# Side-chain changes in a minibinder against a Fodinicurvata DUF3253 protein

The target was a DUF3253 domain-containing protein from Fodinicurvata, possibly a single domain of it.

Target sequence: MSREAPEPEKQNTALSEDGLDPLAETILELLRDAEPGKTITPTDAARTYAATRPEAKKSRELWRRYLPAARQQALFLARRGDITIYRRGVPQDPHAPVKGLIRLGLASPQS

Starting minibinder sequence: NPPLSKEELKKKFRELLKESNLKSEEDIEYFFDDFIERYGPSDAAISVIREFIKLNNLQEAADLLDELVEEYKNQ

Predicted structure:
Amino acid sequence: MSREAPEPEKQNTALSEDGLDPLAETILELLRDAEPGKTITPTDAARTYAATRPEAKKSRELWRRYLPAARQQALFLARRGDITIYRRGVPQDPHAPVKGLIRLGLASPQS
Amino acid sequence: NPPLSKEELKKKFRELLKESNLKSEEDIEYFFDDFIERYGPSDAAISVIREFIKLNNLQEAADLLDELVEEYKNQ
Repeated sequence: MSREAPEPEKQNTALSEDGLDPLAETILELLRDAEPGKTITPTDAARTYAATRPEAKKSRELWRRYLPAARQQALFLARRGDITIYRRGVPQDPHAPVKGLIRLGLASPQS
Repeated sequence: NPPLSKEELKKKFRELLKESNLKSEEDIEYFFDDFIERYGPSDAAISVIREFIKLNNLQEAADLLDELVEEYKNQ
């Protein structure tokens, strides 16, 4: 006769879940490499990711196809608290519709 | 309200431009965004911006315009 107590499961699967969309990874990498306080655009992310693709040699407009996805990934990251979305320098609420031309910056780190 | 003609949009664009101090890509971005917010993303308004880019040889701003067009096409 034996008694077993299951261990509490407190698993952060960040590595598995950090199979993030490649565009989300691109956004975070660009922001990490940028100077503090600098912002990037969804176009920056789309162009950077597109340049890594083999298809880029067949179409110089490939980045355009990634632009909507880069914007959606930016919203996803902002809703998670990883980044802040700006419009004309003003932080935007990522849970409300965001229109116009936007920029992306790292959110303040939490301790 | 009747839509503004391309000629009227060009005038509005020039008026807004005179109030602007476009030194960086961010300044150009804010300017395009403001213009389109004020006057709408019509084909005429987009054409005015495209002509500005061509006349001033602002190749980096072409990407901003493409982003703007894509944003409003998804509304």

All structures and effects on binding described here were computed, and none was measured.

## Binder helix 2 and the preceding loop

Round 1 tested Y30K, which on this prediction would make binding weaker. The binder's Tyr30, on helix 2, had rested against target Arg88 and hydrogen bonded to the backbone of target Gly89. Lysine kept the Arg88 contact but lost the hydrogen bond, and binder Asp33 no longer lay snugly against target Arg88 and Leu101. A positive charge beside an arginine probably added to the cost. The starting design remained the parent sequence.

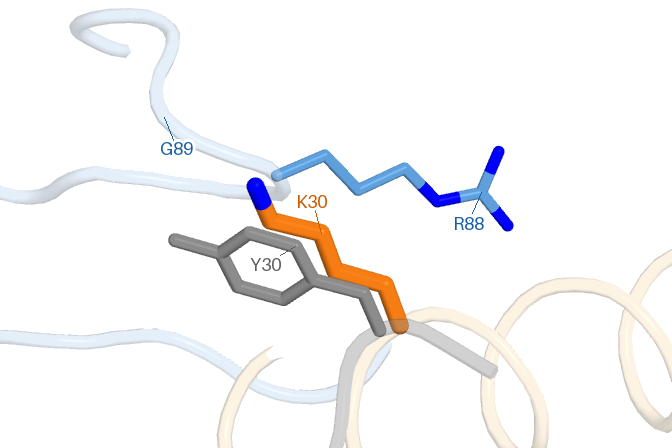
Y30K beside target Arg88 and Gly89, with the old side chain in gray, the new one in orange and target residues in blue. In every panel, a dashed line is a polar contact in that particular model; some don't hold up in repeat predictions, and the text doesn't count them.

Introducing S20Y in round 2 gave a predicted improvement in binding. Neither serine nor tyrosine at this binder loop position made a lasting contact with the target, and the only difference elsewhere was the loss of a backbone hydrogen bond from binder Asp33 to target Arg88. The contacts did not explain the gain. S20Y was carried into the parent sequence.

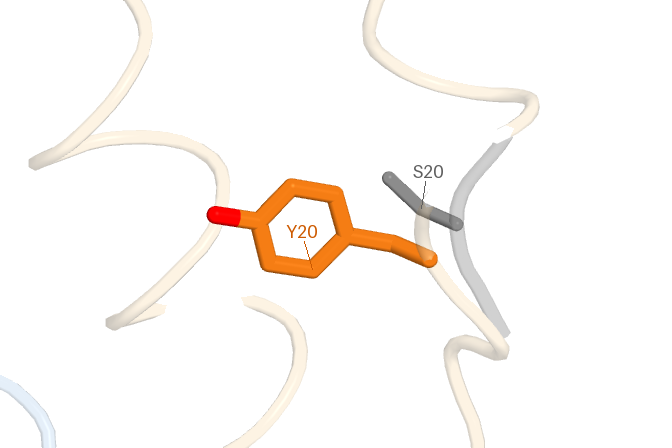
S20Y, with no target residue near enough to be drawn.

In round 3, the D33E variant was expected to bind the target far more weakly than the parent sequence. Binder Asp33 had formed salt bridges with target Arg87 and Arg88, hydrogen bonded to the backbone of target Leu101 and nestled against all of them. With glutamate, the binder could not be placed reliably. Since the charge was unchanged, the extra methylene may have pushed the carboxylate out of a closely fitted site. Asp33 stayed.

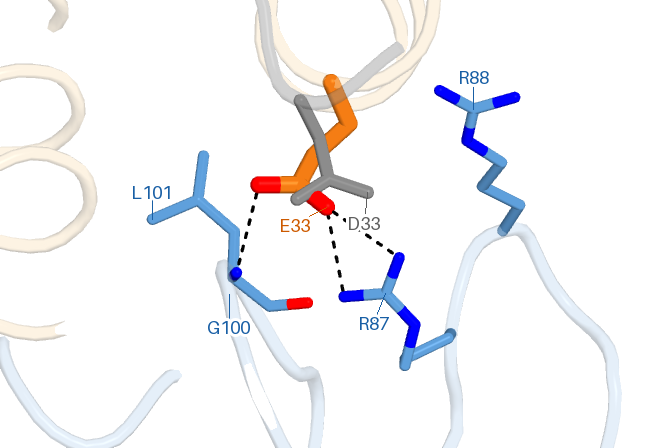
D33E with target Arg87, Arg88, Gly100 and Leu101.

## The C-terminal end of binder helix 4

Round 4 made the change Y72F, and the prediction was for weaker binding. Binder Tyr72 had only grazed target Arg87 and Gly100, and phenylalanine made no persistent contact. The hydroxyl may have offered a small polar benefit at this edge, although such faint contacts were thin evidence. Tyrosine was retained.

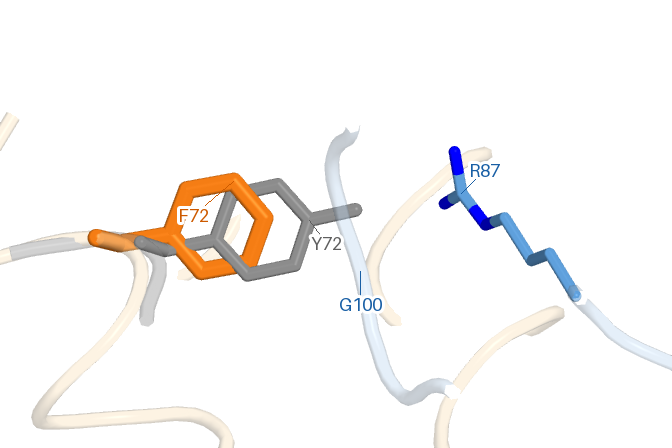
Y72F near target Arg87 and Gly100.

With E71Y in round 5 came an improvement in computed binding. Binder Glu71 had lain against target Arg71 and formed a salt bridge with it. Tyrosine gave up the bridge but still touched that arginine, and it also reached Lys99 and Gly100 in a target loop. Covering this broader surface with a ring was apparently worth more than the ion pair. The parent sequence became S20Y/E71Y.

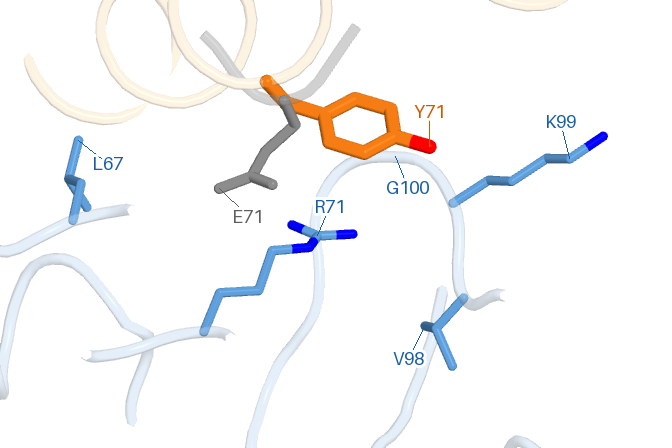
E71Y among target Leu67, Arg71, Val98, Lys99 and Gly100.

For round 6, one would expect the E67Q variant to bind much less tightly than the parent sequence. Binder Glu67 had touched target Pro42 and Leu101 and hydrogen bonded to target Thr43. Glutamine kept the hydrogen bond and sat against target Thr43, Leu67 and Leu101, but left Pro42. Binder Tyr71 even gained a hydrogen bond to the backbone of target Val98. With so much contact preserved, the missing negative charge on an arginine-rich surface seemed the likelier cause. The change was dropped.

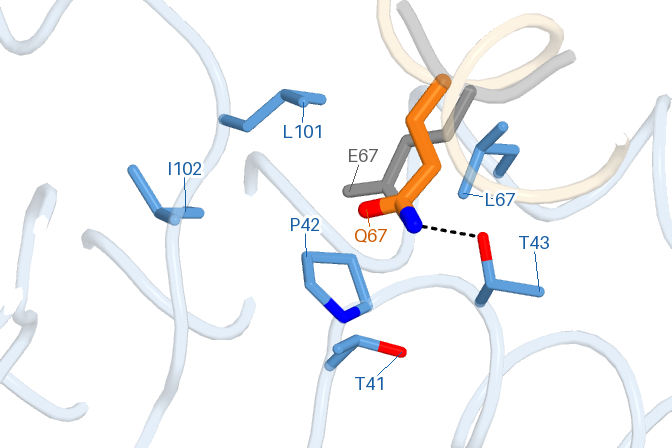
E67Q with target Thr41, Pro42, Thr43, Leu67, Leu101 and Ile102.

L68I, in round 7, would weaken binding according to the prediction. Both leucine and isoleucine at binder position 68 touched target Leu101, and the variant added a contact between binder Tyr72 and target Gly100. The contacts therefore offered no clear reason, though a beta-branched side chain may have suited the helix or the local fit less well. Leu68 was kept.

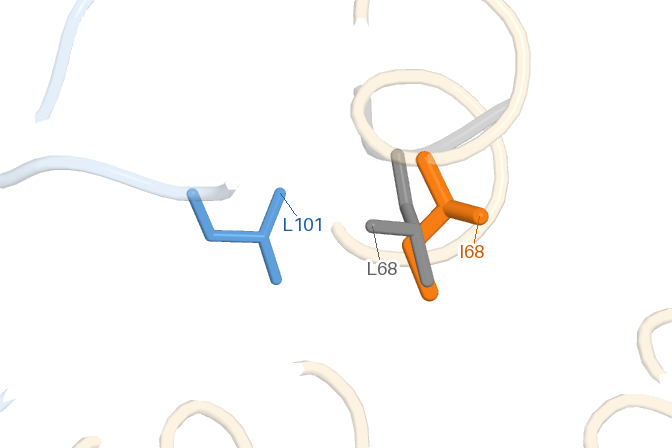
L68I next to target Leu101.

Introducing Y71M in round 8 produced no appreciable shift in predicted binding. Like the binder's tyrosine, methionine lay against target Arg71 and Gly100, but it touched target Leu101 in place of Lys99. Binder Glu70 also gained close contact and a salt bridge with target Arg64. The tie suggested that a large uncharged side chain could serve here without being aromatic. The parent sequence kept Tyr71.

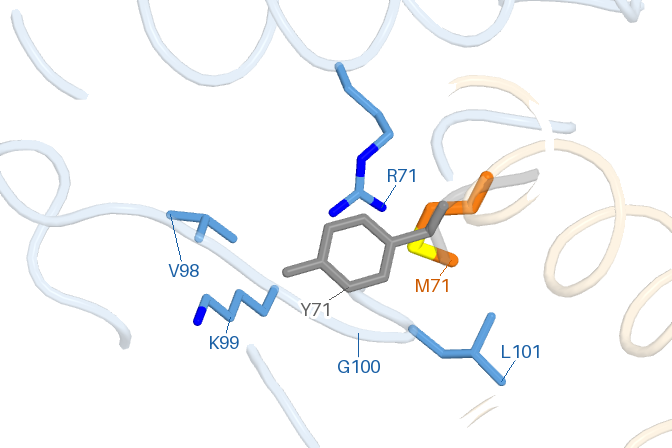
Y71M with target Arg71, Val98, Lys99, Gly100 and Leu101.

## Around target Arg88 and Leu101

The D34F variant of round 9 was expected to bind far more weakly than the parent sequence. Binder Asp34, on helix 2, had leaned against target Arg88 and formed a salt bridge with it. Phenylalanine preserved only the touch. Aromatic rings can stack against arginine, but here that seemed a poor substitute for a nearby negative charge. The change was discarded.

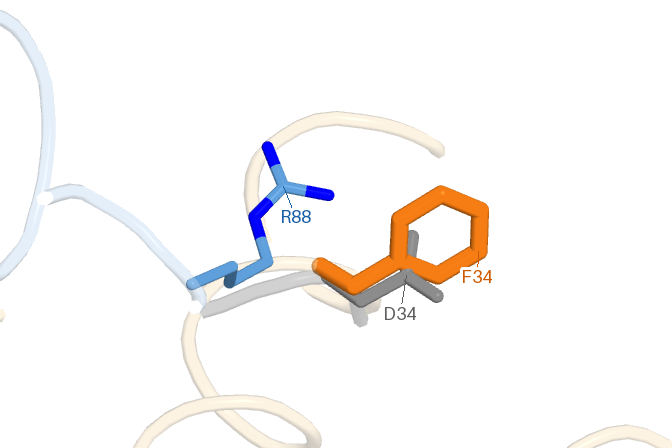
D34F beside target Arg88.

Round 10 tested D33G, which on this prediction would make binding much weaker. Glycine removed the binder side chain that had paired with target Arg87 and Arg88 and hydrogen bonded to the target Leu101 backbone, and no dependable binding arrangement emerged. Glycine may also have loosened the helix. Together with D33E, this suggested that the site needed both the charge and the short reach of aspartate, which stayed.

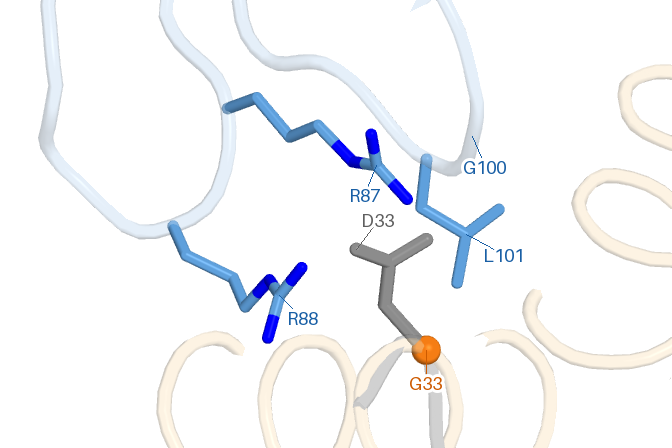
D33G laid onto the earlier design's pose, with target Arg87, Arg88, Gly100 and Leu101.

Introducing L68A in round 11 led to a decline in modelled binding. Alanine still touched target Leu101, as the binder's leucine had, but binder Tyr71 lost its contacts with target Lys99 and Gly100. Alanine suits helices well, so this result and L68I together pointed toward leucine's particular size and shape, which may have helped seat the helix against the target loop. The parent sequence was unchanged.

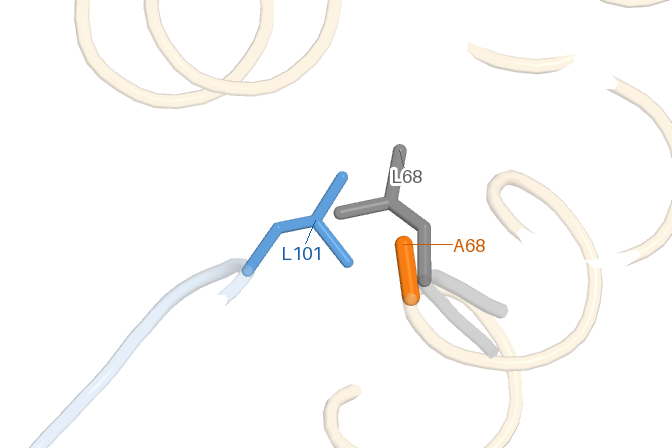
L68A next to target Leu101.

In round 12, one would expect the E29W variant to bind far less tightly than the parent sequence. Binder Glu29, on helix 2, had lain against target Leu101 and Arg103 and formed a salt bridge with that arginine, which sits on a strand. With tryptophan, the binder's position became uncertain. Lost charge and added bulk were both plausible causes, and this variant could not separate them. Glu29 was retained.

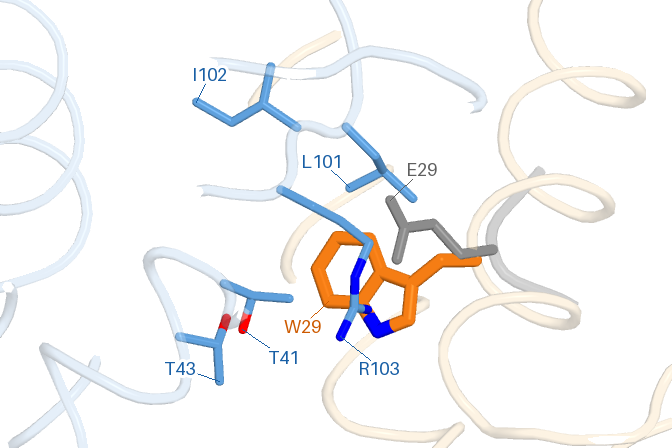
E29W with target Thr41, Thr43, Leu101, Ile102 and Arg103.

D34E, in round 13, would strengthen binding on this prediction. The binder's glutamate still rested against target Arg88, although the salt bridge made by aspartate was gone, so the contacts did not account for the gain. Set beside D34F, the result suggested that negative charge in this area mattered more than that particular bridge. Glutamate's greater preference for helices may also have helped. The parent sequence became S20Y/D34E/E71Y.

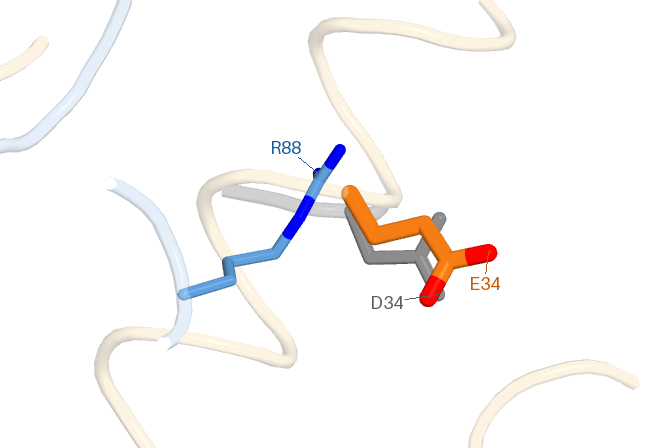
D34E beside target Arg88.

## Along binder helix 4

Introducing E70Q in round 14 brought a steep decline in predicted binding. Binder Glu70 had touched target Leu67. Glutamine kept that contact, reached target Pro68 and hydrogen bonded to the backbone of target Arg64, while binder Glu67 lost touch with target Pro42. The added contacts did not compensate, perhaps because the carboxylate had been attracted to nearby target Arg64 even without a steady salt bridge. Glu70 stayed.

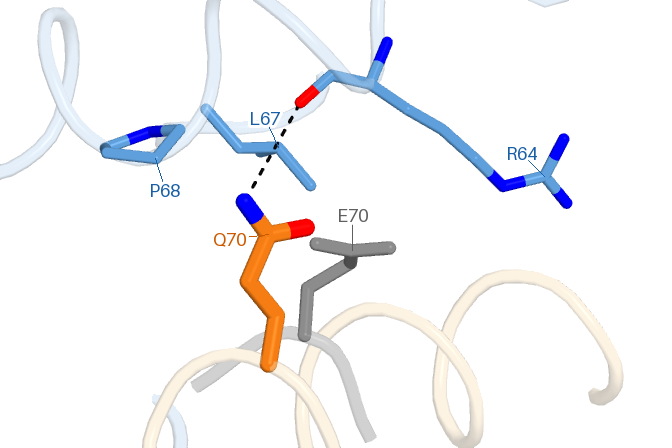
E70Q with target Arg64, Leu67 and Pro68.

Compared with the parent sequence, the D66N variant of round 15 was expected to bind much more weakly. Binder Asp66 had sat against target Arg64 in a salt bridge, whereas asparagine merely brushed it. Elsewhere, binder Glu29 lost its close fit with target Arg103, binder Asp33 its hydrogen bond to the target Leu101 backbone, and binder Asp63 its contact with target Thr43. Because the side chains are nearly the same size, the charge probably helped hold the wider interface in place. The change was not kept.

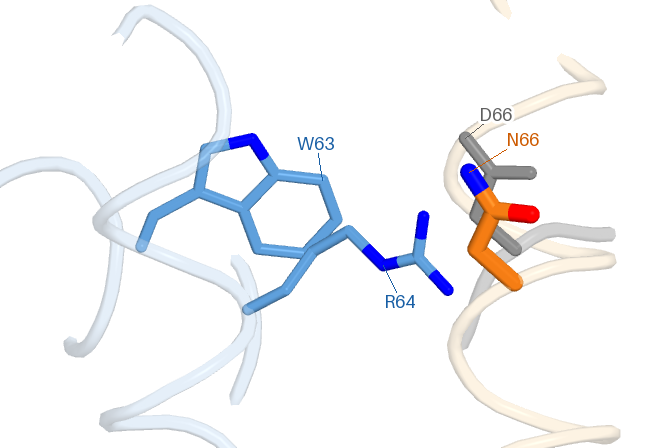
D66N near target Trp63 and Arg64.

Round 16 tested E70K, for which the prediction was far weaker binding. Where binder Glu70 had rested against target Leu67, lysine left the complex without a trustworthy placement. Repulsion from target Arg64 was a plausible cause, consistent with the penalty for simply neutralizing this position in E70Q. Glutamate was again retained.

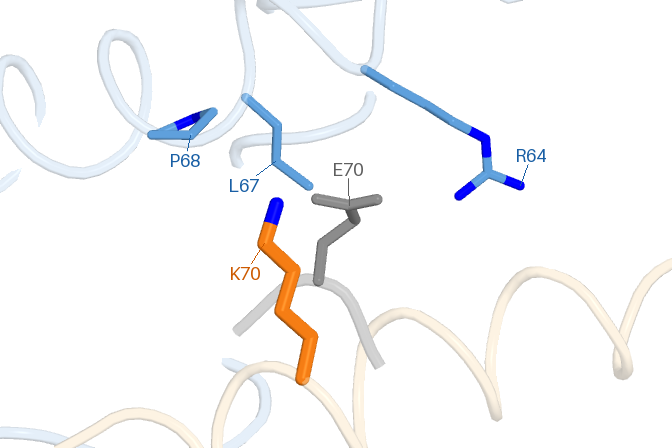
E70K with target Arg64, Leu67 and Pro68.

Reintroducing L68A in round 17, now alongside D34E, gave a decline in computed binding. The binder's alanine kept leucine's contact with target Leu101, but binder Tyr71 slipped away from target Gly100. This echoed round 11 and supported the idea that leucine helped position that tyrosine. Leu68 remained.

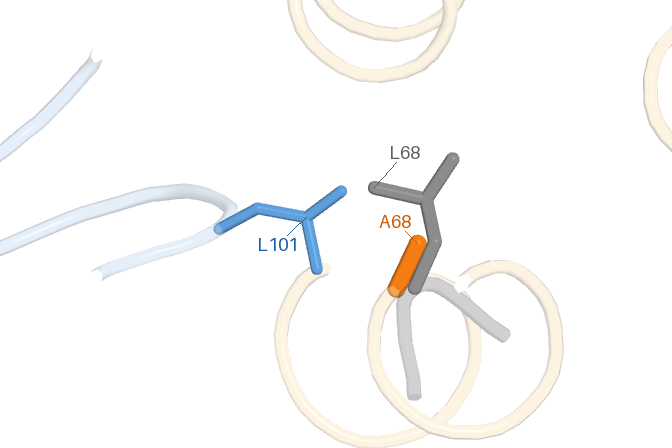
L68A beside target Leu101.

In round 18, one would expect the E67K variant to bind far more weakly than the parent sequence. Binder Glu67 had fitted against target Pro42, Leu67 and Leu101 while hydrogen bonding to target Thr43. With lysine, no convincing pose was found. As both a neutral and a positive replacement had fared badly, the site appeared to favor a carboxylate. The change was discarded.

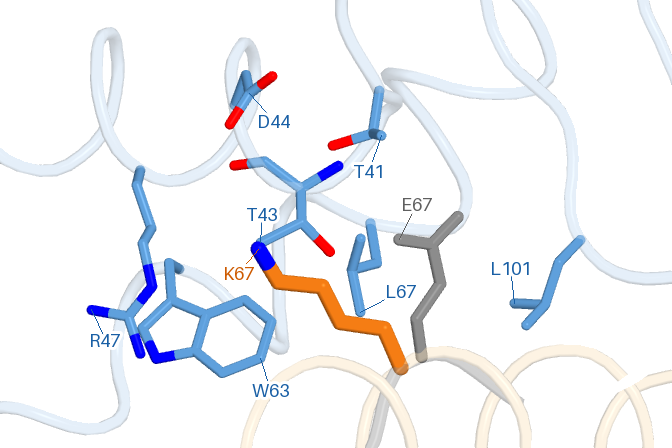
E67K laid onto the earlier design's pose, with target Thr41, Thr43, Asp44, Arg47, Trp63, Leu67 and Leu101.

Q59E, in round 19, would leave binding about the same on this prediction. Neither glutamine nor glutamate at this position on binder helix 4 stayed in contact with the target. Extra negative charge apparently brought little when placed away from the target's arginines. The parent sequence kept Gln59.

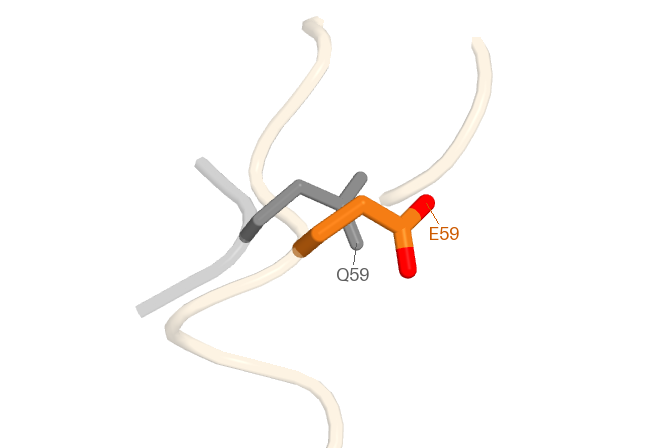
Q59E, with no target residue close enough to be shown.

## The interface as a whole

The best design was S20Y/D34E/E71Y. It was predicted to bind far better than the starting design, and its interface was modelled with confidence.

Final minibinder sequence: NPPLSKEELKKKFRELLKEYNLKSEEDIEYFFDEFIERYGPSDAAISVIREFIKLNNLQEAADLLDELVEYYKNQ

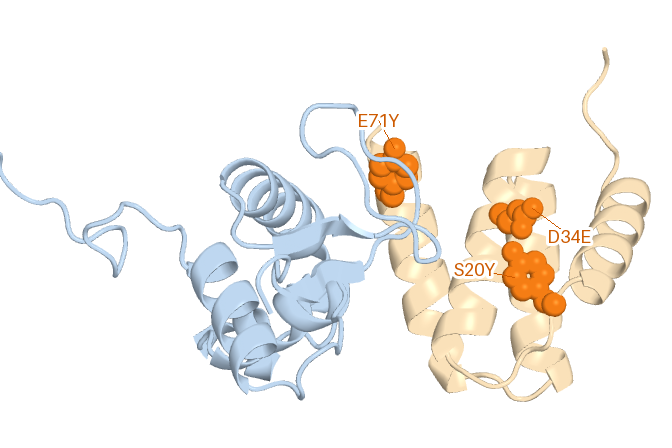
The whole final complex, with the target in pale blue, the binder in pale orange and side chains that differ from the start as orange spheres.

Against this arginine-rich target, the predictions favored two helices bearing well-placed acids. On binder helix 2, they favored aspartate specifically at position 33, between target Arg87, Arg88 and the Leu101 backbone, with Glu29 facing target Arg103 and Glu34 beside target Arg88. On binder helix 4, they favored Asp66 at target Arg64, Glu67 at target Thr43 and Glu70 by target Leu67. Binder Glu26, Glu37 and Asp63 also formed modelled salt bridges, with target Arg103, Arg87/Arg88 and Arg47 respectively, but were never varied.

Among uncharged binder residues, the predictions favored Tyr30 reaching the target Gly89 backbone, Leu68 against target Leu101, and tyrosine or methionine at position 71 spanning target Arg71 and the loop around Gly100. Binder Tyr20 and Tyr72 were also preferred, for reasons the contacts left unclear. The predictions argued against lysine at binder positions 30, 67 and 70, amides in place of the acids at 66, 67 and 70, aromatic rings at 29 and 34, lengthening or removing the Asp33 side chain, and shrinking or reshaping Leu68.